A tryptophan sits on a strand of this Streptomyces polyketide cyclase, in a site lined with tyrosines, small hydrophobic residues and a scattering of charges. We follow a 65-residue minibinder built against that site. Every structure and binding change here is a computer's prediction, and none has been measured.

Target: MSDERFEVAREIAAPPARVFALLTDPRGHVSIDSSGMLQSADGERVAKAGDSFVVHMDREALNDRPMGRYDVTVVITAYDEDALIEWTPVSPELKPDIDHRYGYVLRATPTGTHVTSYYDWSQIHERYRAAGIFPILQESALRATLGILARTVENPA

Starting binder, our first lead: MSLFEKLKKLVKPHNPESMNAKEFDKRVQIFLDLLEEAQKKGDDPEEIKEARKYLKEVFKWSIIF

Predicted starting complex, target first:
């Protein structure tokens, strides 16, 4: 058990391929975002570790701080078709890279897919560990996004 | 000027426009440098604790993907 990792899980009434298709599409992440901060995304559907895309964020959606817009490059760090997608957000101006990880683990079940959403900061660079500002989110954020994911794939337009 | 006051000045915008990605990253870098220096110098632990909380609140990375 990791002390520096959040995991939330649920059953989703859709096959793994349908869930995974949304999670490999950069626009899919925008569609399930529970914060409102993900405005749009640029890039092709990802298919392997090392693939990347850009997400355009706007902090004004939270109506809490005048922090404005910023871009995040999402780099895939682990990939297994219909079973695992993991990524790390990177920024060209913030070095060394943080190396915190987000991901989804999918397992087929008789009624659909058991989906685990996780956030892992156990491997962050020592500079950020020493700063003591991690984790940068609450577990409830993962649960909220997972709920929207479930609704989205269970009720396709 | 205290650490906390320095951090508050760096966050407060001097114009009405939103920060762009490069400016945001630079400010995160400055905040980390200031916090690291304060920790090395052995500044007041309570002030460091409050500065850390402020940094998390202001610059939290929303992971809502």
């Amino acid at each position: 058990m990791s002390d520096e990792r959040f995991e939330v899980a649920r059953e989703i009434a859709a096959p793994p391929a349908r869930v995974f298709a949304l999670l490999t599409d950069p626009r899919g992440h925008v569609s399930i975002d529970s914060s409102g901060m993900l405005q749009s995304a640029d890039g092709e559907r990802v298919a392997k570790a090392g693939d990347s895309f850009v997400v355009h964020m706007d902090r004004e959606a939270l109506n809490d701080r005048p922090m404005g817009r910023y871009d995040v490059t999402v780099v895939i760090t682990a990939y297994d078709e219909d079973a695992l997608i993991e990524w790390t957000p990177v920024s060209p101006e913030l070095k060394p890279d943080i190396d915190h990880r987000y991901g989804y683990v999918l397992r087929a079940t008789p009624t659909g897919t058991h989906v685990t959403s996780y956030y892992d900061w156990s491997q962050i660079h020592e500079r950020y560990r020493a700063a003591g500002i991690f984790p940068i989110l609450q577990e409830s954020a993962l649960r909220a996004t997972l709920g929207i994911l479930a609704r989205t794939v269970e009720n396709p337009a | 000027m205290s650490l906390f006051e320095k951090l508050k000045k760096l966050v407060k915008p001097h114009n009405p426009e939103s920060m762009n990605a490069k400016e945001f990253d630079k400010r995160v870098q400055i905040f980390l440098d200031l916090l690291e220096e304060a920790q090395k110098k052995g500044d007041d632990p309570e002030e460091i604790k409050e500065a850390r909380k402020y940094l998390k609140e202001v610059f939290k990375w929303s992971i809502i993907f």

## Variant 1: F24R

True or false: the F24R variant binds less tightly than the current lead?

Prediction: False; binding is roughly equal. Arginine keeps phenylalanine's packing against target M67 and also reaches Y70, so a ring seems unnecessary here. The lead stays.

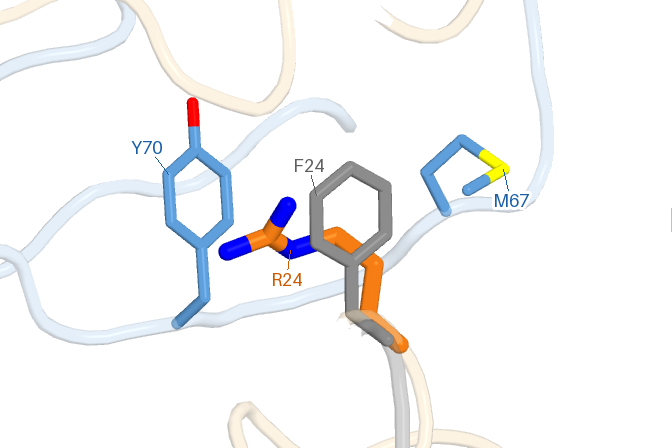
F24R beside target M67 and Y70, with the old side chain gray, the new one orange and target residues blue. These views use one predicted model apiece and draw its polar contacts as dashes; the text counts only contacts that most of the models share.

## Variant 2: N20S, Q39R, S62M

Do N20S, Q39R and S62M reduce binding?

Prediction: No, binding holds. Binder M62 finds target M67 and Y70, where serine had no steady partner. Position 39 loses its hydrogen bond to the target's A130 backbone, and position 20 stops grazing target R69. Gains and losses may cancel, and none of the mutations is kept.

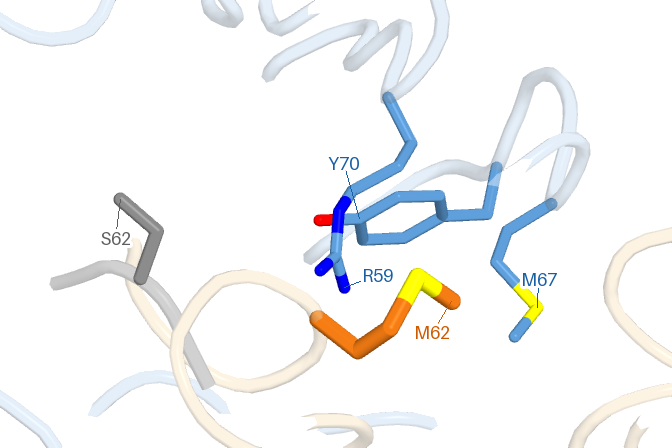
S62M with target R59, M67 and Y70, the old binder overlaid on the new pose.

## Variant 3: I63V

Does I63V leave affinity intact?

Prediction: Yes, it is intact. Isoleucine brushes several hydrophobic target residues, while the shorter valine settles against I98 and I136. The lead is unchanged.

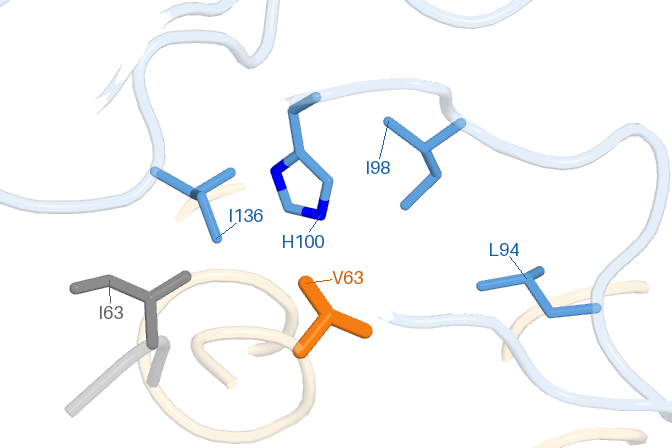
I63V with target I98 and I136, the old binder overlaid on the new pose.

## Variant 4: L32A, R52S

True or false: L32A with R52S loosens binding?

Prediction: True, it binds less tightly. In the lead, L32 rests on target R127 and Y128, and R52 hydrogen-bonds to the target's A131 backbone. Shortening both probably removes that support, though the variant cannot be placed reliably. It is dropped.

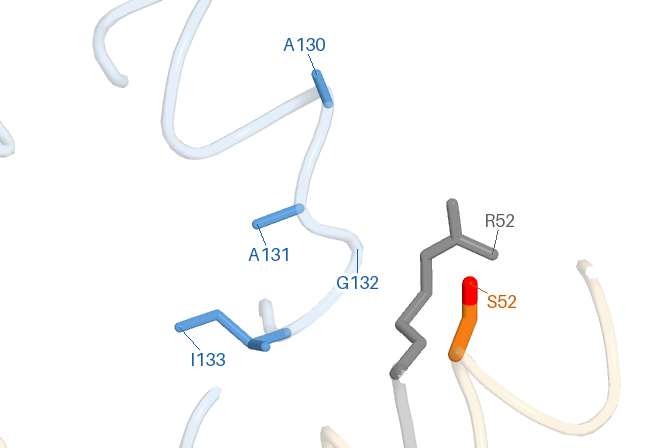
R52S beside target A131, G132 and I133.

## Variant 5: S18N, A21W, F65M

Do S18N, A21W and F65M weaken binding?

Prediction: No, it stays about level. Binder W21 spreads from target Y70 to P92 and E93, and M65 trades target L38 for neighbours including V74 and W87. Position 18 lets go of target G68. The wider contact brings no clear benefit, so the lead stands.

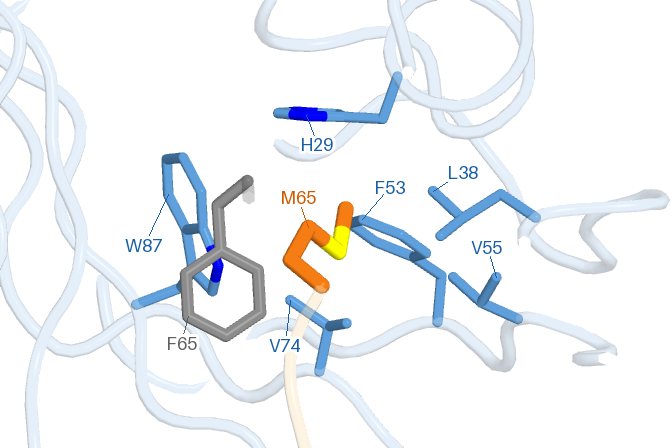
F65M among target H29, L38, V74 and W87, the old binder overlaid on the new pose.

## Variant 6: L32V, R52K

Does affinity survive L32V and R52K?

Prediction: Yes, it is about the same. Binder V32 still meets target R127, and K52 meets target A131, although the hydrogen bond goes. Unlike variant 4, this pair preserves a branched hydrophobe and a positive charge, which may be enough. Neither is adopted.

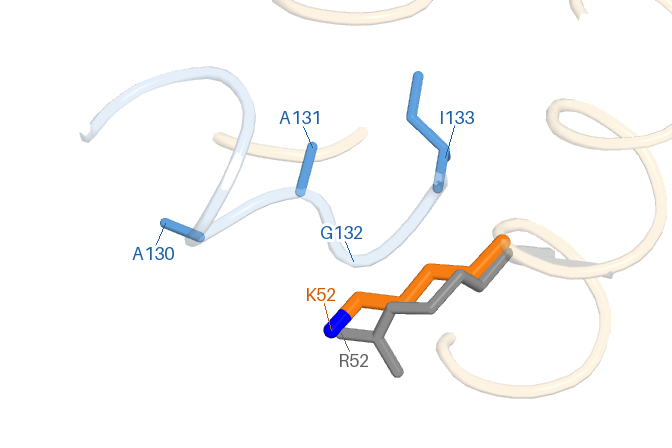
R52K beside target A131, G132 and I133.

## Variant 7: L32H, K56Q

True or false: L32H with K56Q binds less tightly than the current lead?

Prediction: True, binding weakens. Polar histidine replaces a packing leucine, and glutamine replaces a lysine that lies against target I133 and bonds to the P135 backbone. Either could matter, and no trustworthy pose emerges. Both are discarded.

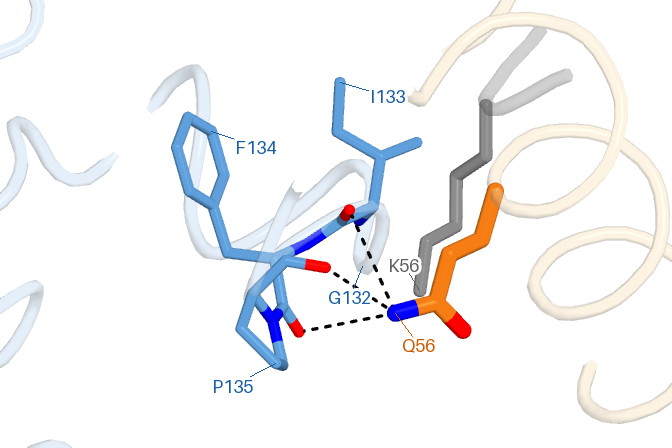
K56Q near target I133 and P135.

## Variant 8: A21Q, Q29L, S62M

Do A21Q, Q29L and S62M reduce binding?

Prediction: No, they increase it. Binder Q21 adds hydrogen bonds that alanine's side chain cannot make, to target S91 and the D71 backbone. Binder L29 gives up a bond to the target's K95 backbone but stays against L94, a natural partner for leucine. Binder M62 gains packing against target P89 and S91. No single mutation can claim the credit, and all three enter the new lead.

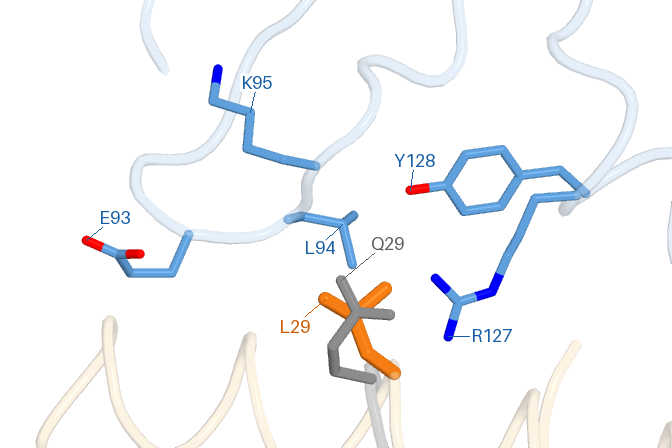
Q29L among target L94, K95, R127 and Y128.

## Variant 9: Q39R, W61K

Do Q39R and W61K leave affinity unchanged?

Prediction: No, affinity increases. Binder K61 loses tryptophan's packing against target M67, keeps its hold on Y70 and adds a hydrogen bond to S91. Binder R39 only skims target A130, where glutamine made a hydrogen bond. The flexible, polar lysine may fit better, but its effect is not isolated. Both carry forward.

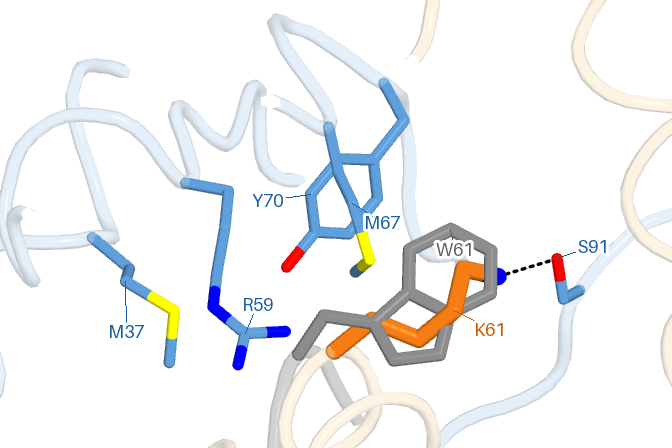
W61K with target M67, Y70 and S91.

## Variant 10: K60E

True or false: K60E loosens the binder's grip?

Prediction: True, and by a lot. Lysine only grazes target M37, R59 and I136, and glutamate still grazes M37 and I136, so these contacts explain little. Added negative charge may be unwelcome, given that binder E57 already lies near target D64 in the lead. K60 stays.

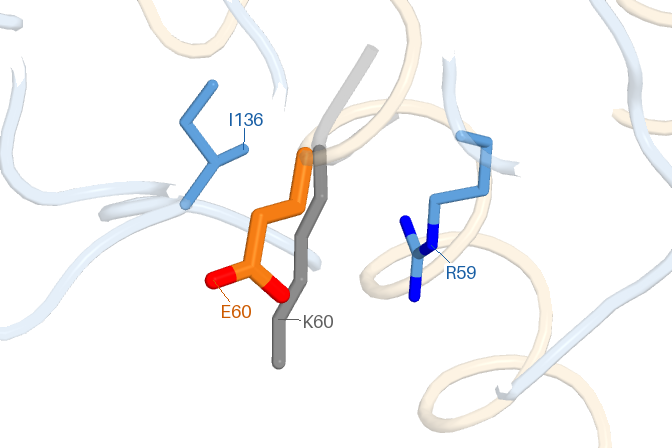
K60E near target R59 and I136.

## Variant 11: D25S, F59I, K61E

Do D25S, F59I and K61E reduce binding?

Prediction: Yes, sharply. Binder positions 25 and 61 both lose hydrogen bonds to target S91. Binder F59 nestles among target L94, I98, Y128, I133 and F134, whereas isoleucine hardly reaches that patch. Any of these losses could contribute, and the set is rejected.

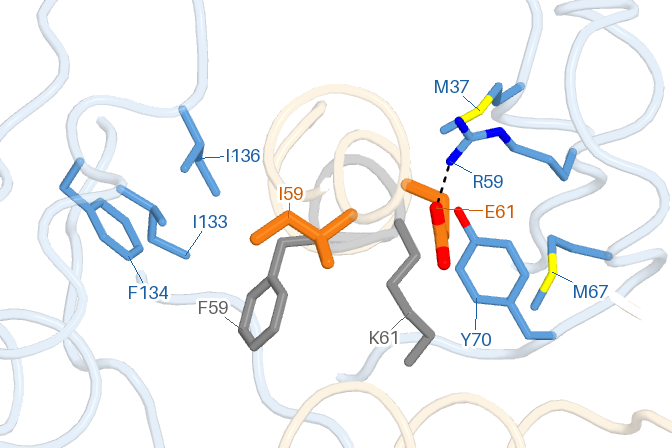
K61E and F59I with target M37, R59, Y70, I133 and F134.

## Variant 12: E36A

Does E36A leave affinity where it was?

Prediction: No, affinity rises. Glutamate makes only glancing contact with target A130, while alanine sits against both A130 and A131. Nearby, binder L32 gains target A131 and I133. A small nonpolar side chain probably lets the helices nest more closely. This becomes the current lead.

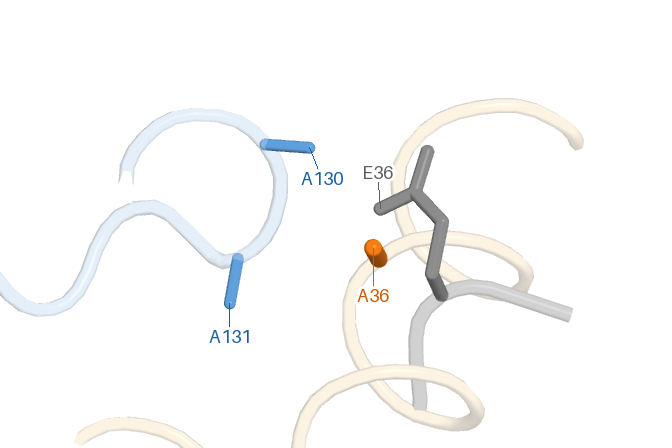
E36A facing target A130 and A131.

## Variant 13: R39A, K60M, I64W

True or false: R39A, K60M and I64W together weaken binding?

Prediction: False; binding is similar. Position 39 loses its bond to target A130, and W64 leaves a hydrophobic cluster to hydrogen-bond with target D33. Why this costs so little is unclear. Binder M60 stays peripheral, suggesting that variant 10 suffers more from gaining an acid than from losing lysine. The lead remains.

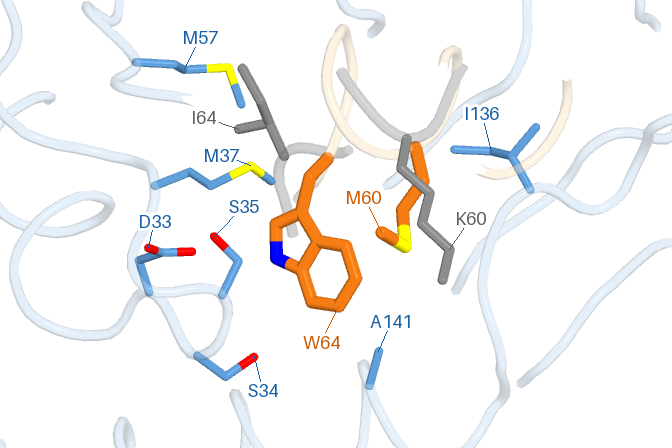
I64W and K60M with target D33, M37, M57 and I136.

## Variant 14: K56E

Does K56E reduce binding?

Prediction: Yes, greatly. Lysine lies along target I133 and donates a hydrogen bond to the P135 backbone. Glutamate cannot donate that bond and scarcely meets either residue, which likely explains the loss. K56 is retained.

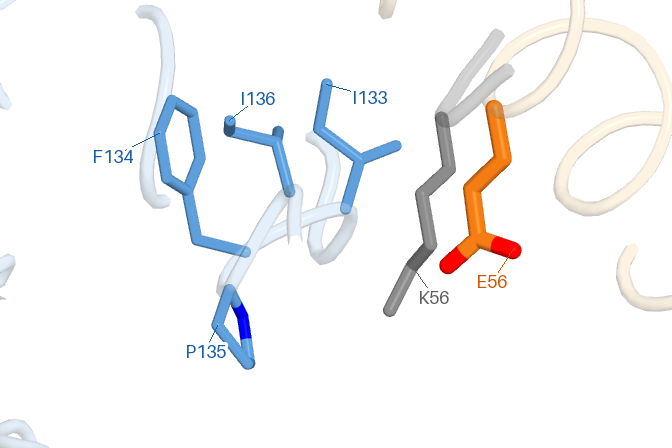
K56E beside target I133 and P135.

## Variant 15: F59M

Does F59M leave affinity intact?

Prediction: Yes, it holds. Methionine keeps target Y128 and I133 and swaps I98 for I136. A long, flexible hydrophobe can apparently stand in for the ring, but the lead keeps phenylalanine.

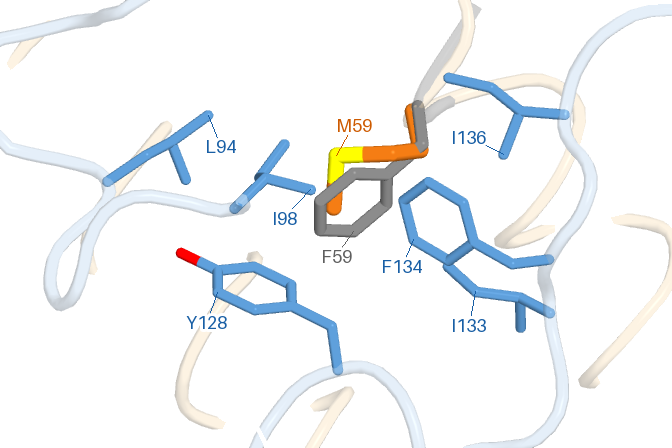
F59M among target I98, Y128, I133 and I136.

## Variant 16: F24R, I64T, F65Y

True or false: the F24R, I64T and F65Y variant binds less tightly than the current lead?

Prediction: True, binding drops. Threonine loses isoleucine's packing against target L38, V55, V72 and V74. Tyrosine leaves phenylalanine's place by target Y102 and L142 to bond with H29. Since F24R alone is neutral in the starting design, the more polar tail is the likelier cause. The variant is set aside.

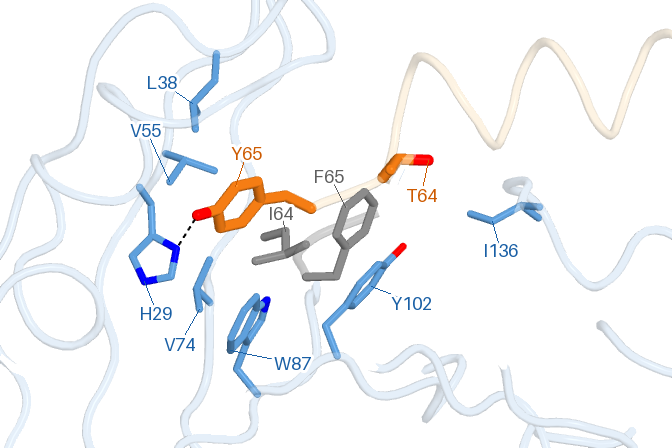
F65Y and I64T with target H29, L38, W87 and Y102, the old binder overlaid on the new pose.

## What this target wants

The best design is variant 12, which carries A21Q, Q29L, E36A, Q39R, W61K and S62M. It has a confidently modelled interface and is predicted to bind far better than the start.

Final binder: MSLFEKLKKLVKPHNPESMNQKEFDKRVLIFLDLLAEARKKGDDPEEIKEARKYLKEVFKKMIIF

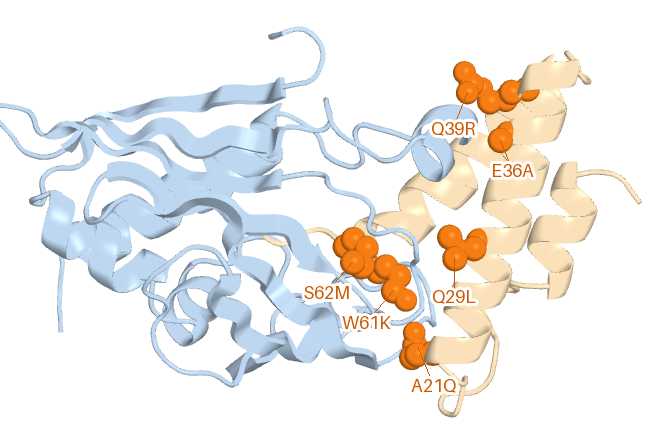
The final complex, with the target pale blue, the binder pale orange and side chains changed from the start as orange spheres.

The predictions favor a largely nonpolar helix face against target R127 to A131: leucine at binder positions 29 and 32, and alanine at 36, the only gain traced to a single mutation. They also favor a large hydrophobe at 59, methionine at 62 and a hydrophobic tail at 64 and 65, which tolerates some reshaping.

Polar contacts surround this packing in the modelled complex. Binder K56 bonds to the target's P135 backbone, binder D25 to target S91, and binder D33 pairs with target R127. The binder's Q21, R39 and K61 belong to the favored design too, though like L29 and M62 they arrive in groups.

The predictions argue most clearly against glutamate at binder positions 56 and 60. With less certainty, they also disfavor cutting back 32 and 52 together and making the tail more polar.